Engineer: The target is a GPW/gp25 family protein from Kordiimonadales.

Target sequence: MVTLEEDIVQSLIILLGTTPGERPMRPDYGCDLHRYLFEELDDSLCRYLRNLIQIAINRYEPRIDLNSVEYRADTAIGLIEFDIVYSVRTTSKVGNIVYPLYLEGGQPA

Starting minibinder: HSIRERLENLREAKRELLPAFRRIQRALGRLDPEASRRAHEEMKRLFRKYGINSREEKREAMEVLIEMARENQ

Predicted complex (target, then binder):
């Protein structure tokens, strides 16, 4: 049995890992992050992906208030990490997850 | 500009690329960054193997893979 806080984390991971259209009954459920996995990582892409994450969470995780989505990017290895901070509406507890994506960047080191 | 060659390469590549894409999806669903990194590198290797090298070719390949993943819940 999972706690409310654990269930919310799992729901966020599922949401962010689901491609829109993958769920026939809910065709706009998800977050279109996979389309960009082989795009070159730059600041405008980071901001665009952050916005996609914000929109998806606000639309499909009603148990939280989304406080922030910040990111750190390492363009040399093509890694972006989203730090997602939220408050659980029923308990007022603050939670966070770090969601990592590897994209194209990864210049030879 | 051989669109036929590109489509043929994507068709032959699907047998390897779709499982590699699904490994990325599973690793992200577990928040497993090392598995994600490994699956991403494998997919880069397969893109090179099948001559999917330009930005445009990779975009087309990703569109096809996403569509295939939708069909296979």
């Amino acid at each position: 049995m999972v706690t409310l806080e654990e269930d919310i984390v799992q729901s966020l991971i599922i949401l962010l890992g689901t491609t829109p259209g993958e769920r026939p009954m809910r065709p706009d459920y998800g977050c279109d992050l996979h389309r960009y996995l082989f795009e070159e990582l730059d600041d405008s892409l980071c901001r665009y992906l952050r916005n996609l994450i914000q929109i998806a969470i606000n639309r499909y995780e009603p148990r939280i208030d989304l406080n922030s989505v910040e990111y750190r990017a390492d363009t040399a290895i093509g890694l972006i990490e989203f730090d997602i901070v939220y408050s659980v509406r029923t308990t007022s507890k603050v939670g966070n997850i770090v969601y990592p994506l590897y994209l194209e960047g990864g210049q030879p080191a | 500009h051989s669109i036929r060659e590109r489509l043929e390469n994507l068709r032959e590549a699907k047998r390897e690329l779709l499982p590699a894409f699904r490994r990325i999806q599973r690793a992200l669903g577990r928040l497993d960054p090392e598995a994600s990194r490994r699956a991403h590198e494998e997919m880069k290797r397969l893109f090179r193997k099948y001559g999917i090298n330009s930005r445009e070719e990779k975009r087309e390949a990703m569109e096809v893979l996403i569509e295939m993943a939708r069909e296979n819940q």

Analyst: Every structure and outcome here comes from a model's prediction of the interface, and none from a laboratory measurement.

Engineer: The first step is M62D. The binder's Met62, in helix 4, rests against the target's Leu37 and Phe38. What happens?

Analyst: Computed binding drops sharply, and the model cannot place the binder reliably. Aspartate probably pays a high price for burying its charge against these hydrophobic side chains. Met62 stays.

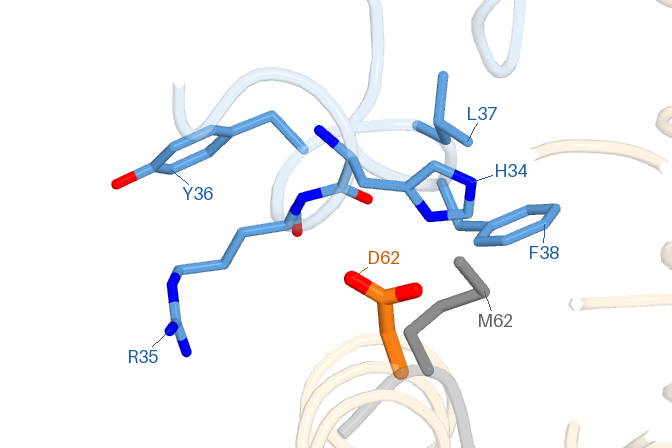
M62D near target residues His34 to Phe38, with the old side chain gray, the new one orange and the target's residues blue. Here and below, any dashes link polar atoms that lie close in one sampled model; some don't hold up in repeat predictions, and the text doesn't count them.

Engineer: What about P33K? Pro33, in the binder's helix 3, touches the target's Pro100.

Analyst: The calculation strongly favors it, making this the best design so far. Lys33 keeps that contact, reaches the target's Leu79 and Tyr102, and forms a salt bridge with Glu81. Lysine seems to suit the site because its carbon chain covers nonpolar surface while its tip meets an acid.

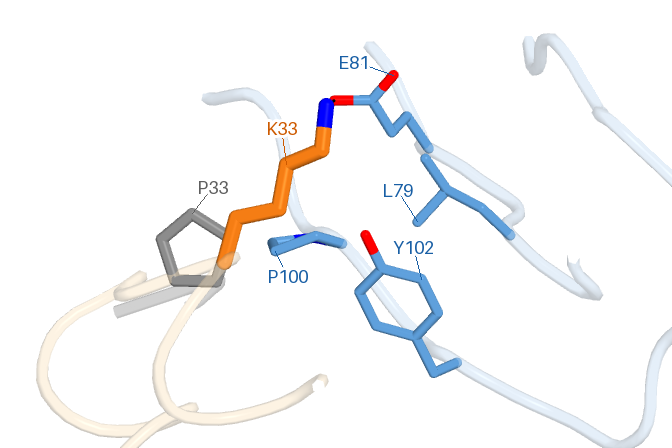
P33K with the target's Leu79, Glu81, Pro100 and Tyr102.

Engineer: Next is K33R+S36D, replacing that lysine and the nearby Ser36, which grazes the target's Tyr102.

Analyst: The pair is heavily disfavored and is dropped. No dependable binding arrangement emerges, so contacts cannot explain it. Arginine keeps the positive charge, which makes an aspartate beside the aromatic ring a plausible culprit, but the effects are not separated.

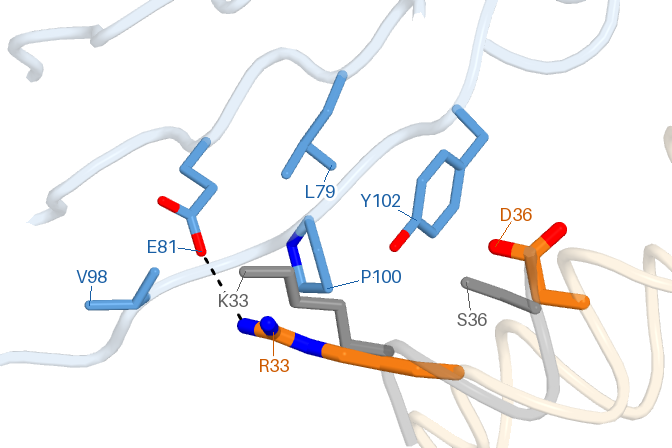
K33R+S36D with the target's Leu79, Glu81, Val98, Pro100 and Tyr102.

Engineer: And R37Y+R55K? The binder's Arg37 lies against the target's Tyr102, and Arg55, in helix 4, now pairs with the target's Glu39.

Analyst: Computed binding is essentially unchanged, so neither is kept. Tyr37 still meets Tyr102. Lys55 only brushes Glu39, but the binder's Arg59 gains contact there and its Glu63 pairs with the target's Arg35, perhaps compensating.

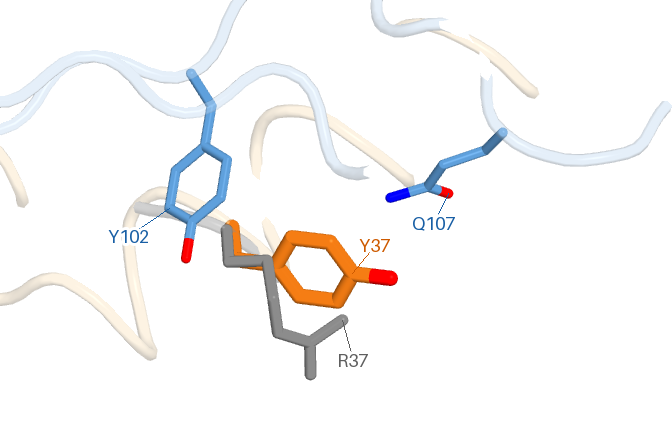
R37Y with the target's Tyr102 and Gln107.

Engineer: Suppose the same replacement comes in R37Y+M62H. In the best design so far, Arg37 touches the target's Tyr102 and Met62 its Phe38.

Analyst: Computed binding goes down a long way, and both are discarded. Tyr37 keeps its contact. His62 touches the target's His34, Arg35 and Phe38 and hydrogen-bonds to the His34 backbone, while the binder's Phe21 and Gln25 lose His34. Since R37Y was tolerated in the previous pair, I suspect position 62, where a polar residue again replaces flexible, nonpolar methionine.

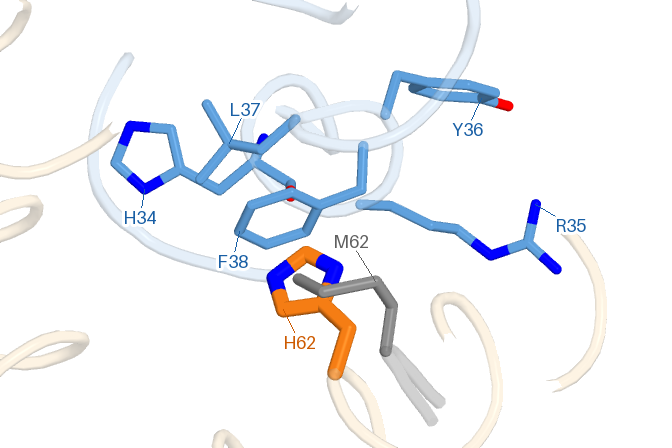
M62H with the target's His34, Arg35, Leu37 and Phe38.

Engineer: How does F21D+K33E fare? Phe21, in the binder's helix 2, leans on the target's His34, and Lys33 holds the salt bridge to Glu81.

Analyst: The calculation disfavors it, so it is set aside. Asp21 hydrogen-bonds to His34 and Glu33 to the target's Tyr102, but Glu33 loses Leu79 and puts a negative charge beside Glu81. That repulsion is a likely cost, though losing the phenylalanine ring may matter too.

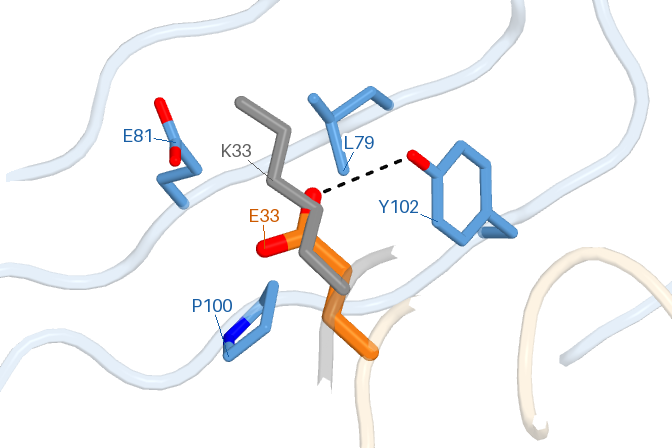
K33E with the target's Leu79, Glu81, Pro100 and Tyr102.

Engineer: Now L31D+E63L. Leu31, in a binder loop, sits against the target's Ile13 and Tyr99. Glu63, in helix 4, only skims its Arg35.

Analyst: This is strongly disfavored, with no trustworthy placement of the binder, and is not kept. Aspartate would put a charge on a hydrophobic patch, which looks like the greater problem, although Leu63 cannot be cleared.

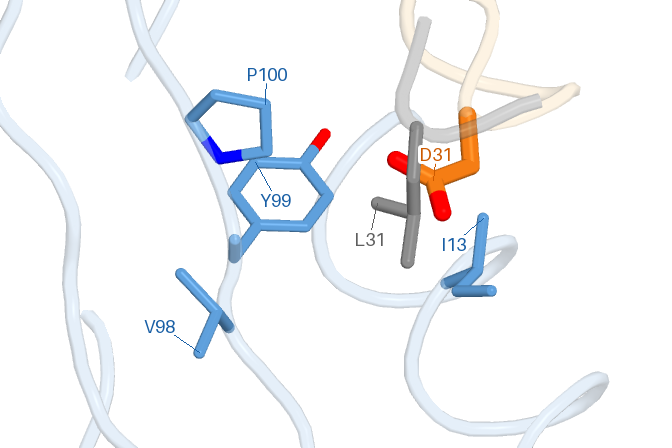
L31D with the target's Ile13, Val98, Tyr99 and Pro100.

Engineer: What of K33A+R70Y? Lys33 spans the target's Leu79, Glu81, Pro100 and Tyr102. Arg70, in helix 4, hydrogen-bonds to the target's Pro20 backbone and touches Gly21 and Glu22, close to the like-charged Arg35.

Analyst: Computed binding falls, and the pair is left behind. Tyr70 preserves the hydrogen bond and loop contacts, adds the target's Thr19 and removes the like charge. Ala33 retains only Pro100, so the lost reach and salt bridge are the likelier explanation.

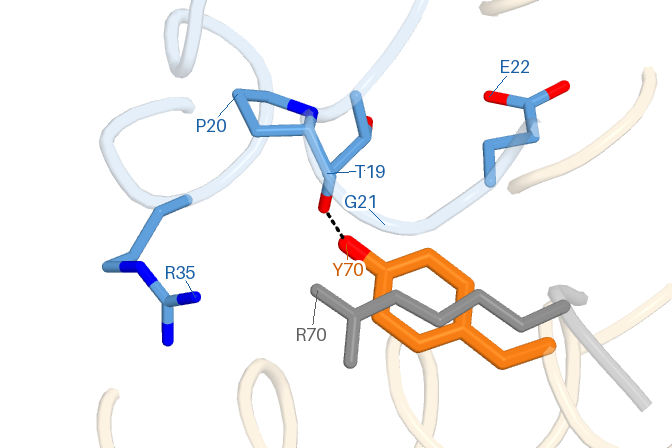
R70Y with the target's Thr19, Pro20, Gly21, Glu22 and Arg35.

Engineer: Then H40Q alone. His40, in the binder's helix 3, hydrogen-bonds to the backbone of the target's Leu37 and Tyr102, and nestles among Phe38, Tyr102 and Leu103.

Analyst: Glutamine is disfavored, so histidine remains. Gln40 keeps Phe38 and Tyr102 but loses the Leu37 hydrogen bond and the Leu103 contact. Histidine's compact ring, with a nitrogen on each side, appears better shaped to bridge these stretches of backbone.

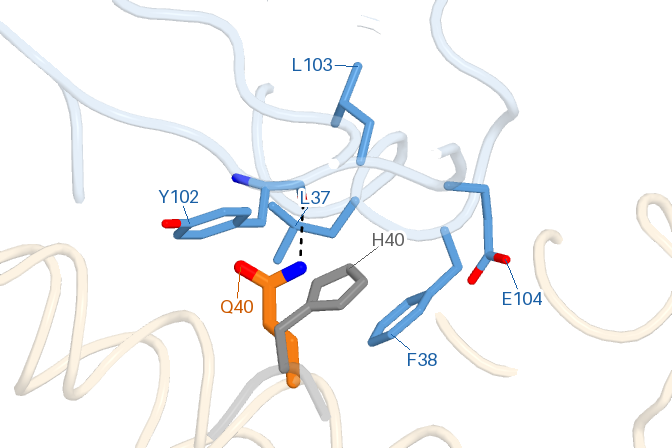
H40Q with the target's Leu37, Phe38, Tyr102 and Leu103.

Engineer: Consider I24V+L31Y. The binder's Ile24, in helix 2, meets the target's Leu37, and Leu31 meets Ile13 and Tyr99.

Analyst: A large fall in computed binding rules this out. Tyr31 adds the target's Val98 and Pro100, with a hydrogen bond to the Val98 backbone, while Val24 hardly reaches Leu37. The shorter valine may leave a gap, or the tyrosine may fit poorly despite its extra contacts.

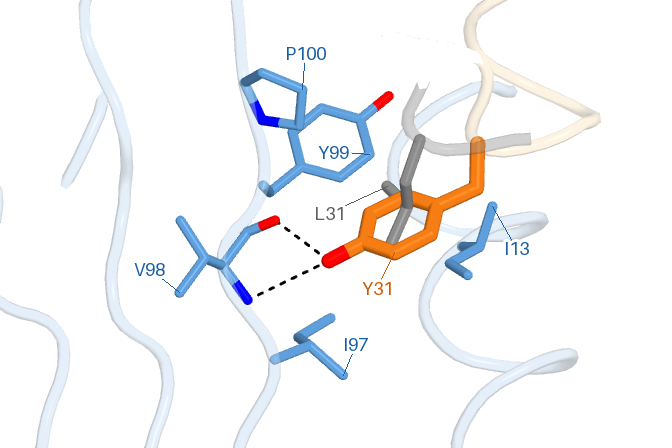
L31Y with the target's Ile13, Val98, Tyr99 and Pro100.

Engineer: And L28Y+H40W? Leu28, in the binder's helix 2, touches the target's Pro100 and Leu101, while His40 bridges the Leu37 and Tyr102 backbones.

Analyst: The calculation comes down heavily against it, and both are dropped. Trp40 keeps those hydrogen bonds and extends to the target's Glu104. Tyr28 reaches His34, Leu37, Tyr99 and Leu101 and bonds to the Tyr102 backbone. The binder's Lys44 does lose Phe38, and crowding is possible, but the contacts do not explain so large a fall.

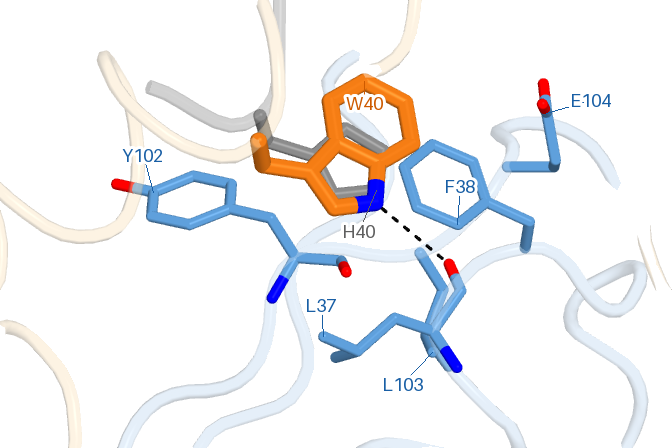
H40W with the target's Leu37, Phe38, Tyr102, Leu103 and Glu104.

Engineer: Next, K44L+E63A. The binder's Lys44, in helix 3, lies along the target's Phe38, and Glu63 is just within reach of Arg35.

Analyst: Computed binding holds level, so the best design so far stands. Leu44 touches Phe38 and the target's Glu104, and Ala63 remains marginal. Leucine can probably stand in for lysine's carbon chain.

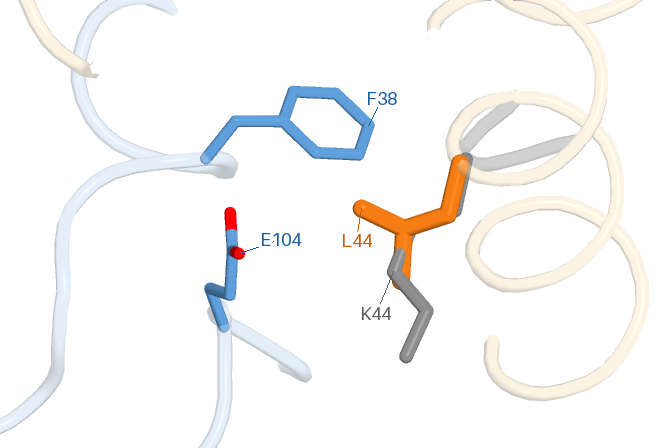
K44L with the target's Phe38 and Glu104.

Engineer: What does I24W+R70Q do? Ile24 contacts the target's Leu37, and Arg70 its loop from Pro20 to Glu22.

Analyst: It is disfavored by a wide margin and is not adopted. Gln70 keeps the loop contacts and hydrogen bond. Trp24 adds the target's His34, but the binder's Gln25 loses His34 and its Leu28 loses Leu101. The bulky ring may be displacing helix 2, though it is not tried alone.

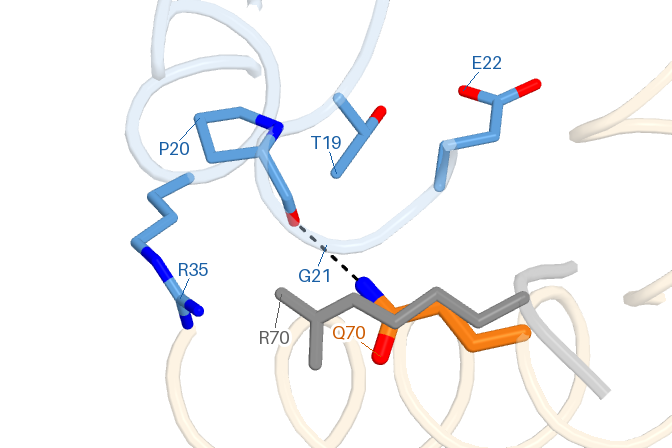
R70Q with the target's Thr19, Pro20, Gly21, Glu22 and Arg35.

Engineer: How about F47L+A69I? The binder's Phe47, in helix 3, touches the target's Phe38. Ala69, in helix 4, has no lasting contact.

Analyst: The calculation sees little difference, and neither is carried forward. Leu47 still meets Phe38, and Ile69 reaches the target's Glu22, which also pairs with the binder's Arg22. Position 47 seems able to do without an aromatic ring.

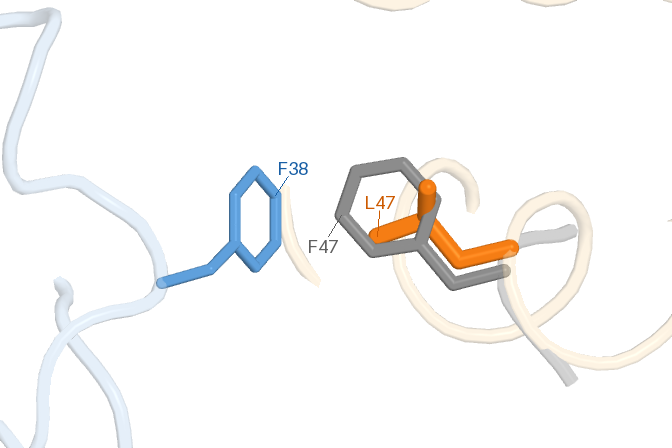
F47L with the target's Phe38.

Engineer: Now S36W+H40L. The binder's Ser36 makes glancing contact with the target's Tyr102, and His40 bonds to the Leu37 and Tyr102 backbones.

Analyst: Computed binding goes down steeply, so both original residues stay. Trp36 spreads over the target's Leu37 and Pro100 to Tyr102, but the binder's Lys33 loses Leu79. Leu40 touches Phe38 and Tyr102 with a side chain that cannot hydrogen-bond. Lost polar anchoring and added bulk could both contribute.

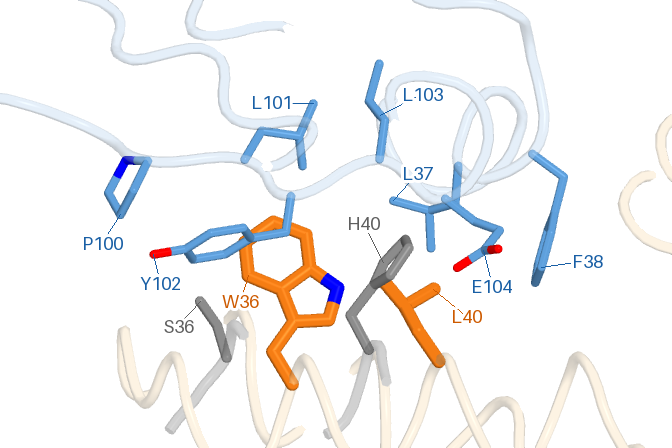
S36W+H40L with the target's Leu37, Phe38 and Pro100 to Glu104.

Engineer: And G29L+K44R? Gly29, in the binder's helix 2, scarcely touches the target's Ile13, and Lys44 rests on Phe38.

Analyst: Computed binding goes up, and this becomes the best design so far. Leu29 reaches the target's Ile14, Arg44 forms a salt bridge with Glu104, and the binder's Glu63 pairs with Arg35. Leucine offers hydrophobic surface and suits a helix better than glycine, while arginine complements an acidic neighbor. Either or both may be responsible.

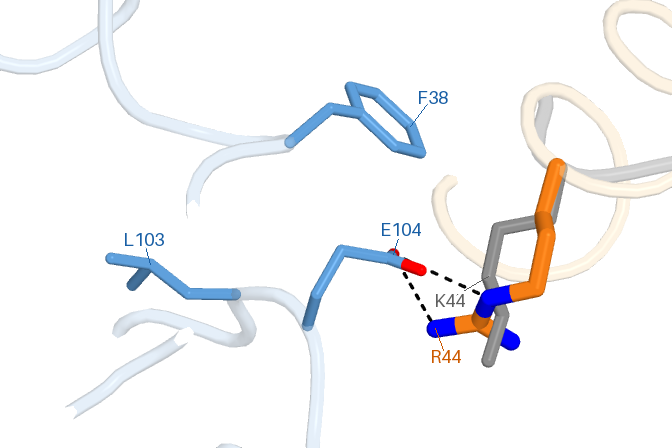
K44R with the target's Phe38, Leu103 and Glu104.

Engineer: What about R11P+M43L? The binder's Arg11, in helix 2, makes no persistent contact, and Met43, in helix 3, touches the target's Phe38.

Analyst: The calculation favors the pair, and it is kept. Pro11 stays off the interface and Leu43 still meets Phe38. The binder's Arg44 gains Phe38, while its Gln73 loses some contact with Glu22. Leucine may tighten the fit around Phe38, but the contacts offer no clear explanation.

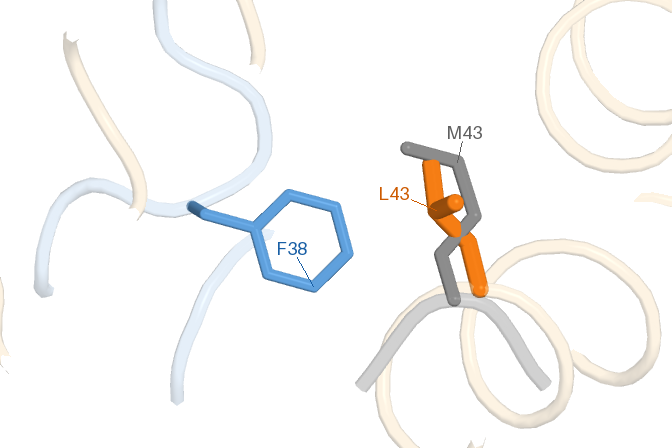
M43L with the target's Phe38.

Engineer: Which design is best overall?

Analyst: The one carrying R11P+G29L+P33K+M43L+K44R. Its predicted binding is far better than the starting design's, and the model is confident in its interface.

Final sequence: HSIRERLENLPEAKRELLPAFRRIQRALLRLDKEASRRAHEELRRLFRKYGINSREEKREAMEVLIEMARENQ

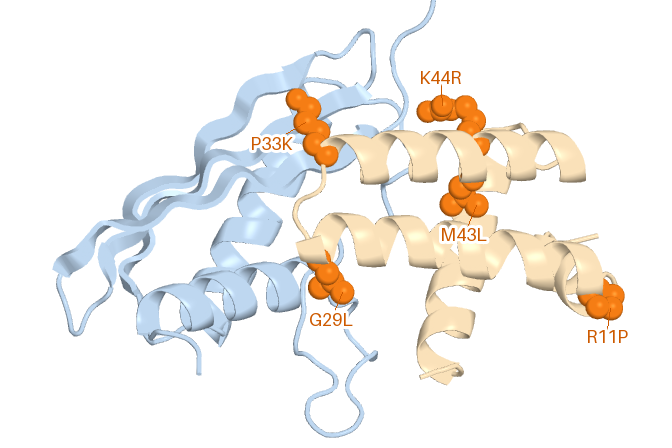
The final complex, with the target pale blue, the binder pale orange and side chains that differ from the start as orange spheres.

Engineer: So what does this target want from a binder?

Analyst: The predictions favor nonpolar cover for the target's Leu37 and Phe38, supplied by the binder's Ile24, Leu43, Phe47 and Met62, with Leu29 and Leu31 covering its Ile14, Ile13 and Tyr99. They favor histidine at binder position 40, bridging the target's Leu37 and Tyr102 backbones. Long, positive side chains suit the target's acids: most clearly Lys33 against Glu81, and probably Arg44 against Glu104. Binder positions 37, 47, 55 and 63 appear more tolerant.

The predictions argue against an acidic or polar residue at binder position 62 and against giving up His40. On the less certain evidence of paired replacements, they also disfavor acids at 31, 33 and 36, shortening Ile24 or Lys33, and large aromatics at 24, 28, 31 and 36. Those rings all add contacts in designs whose computed binding falls, so fit appears to matter more than touching more of the target.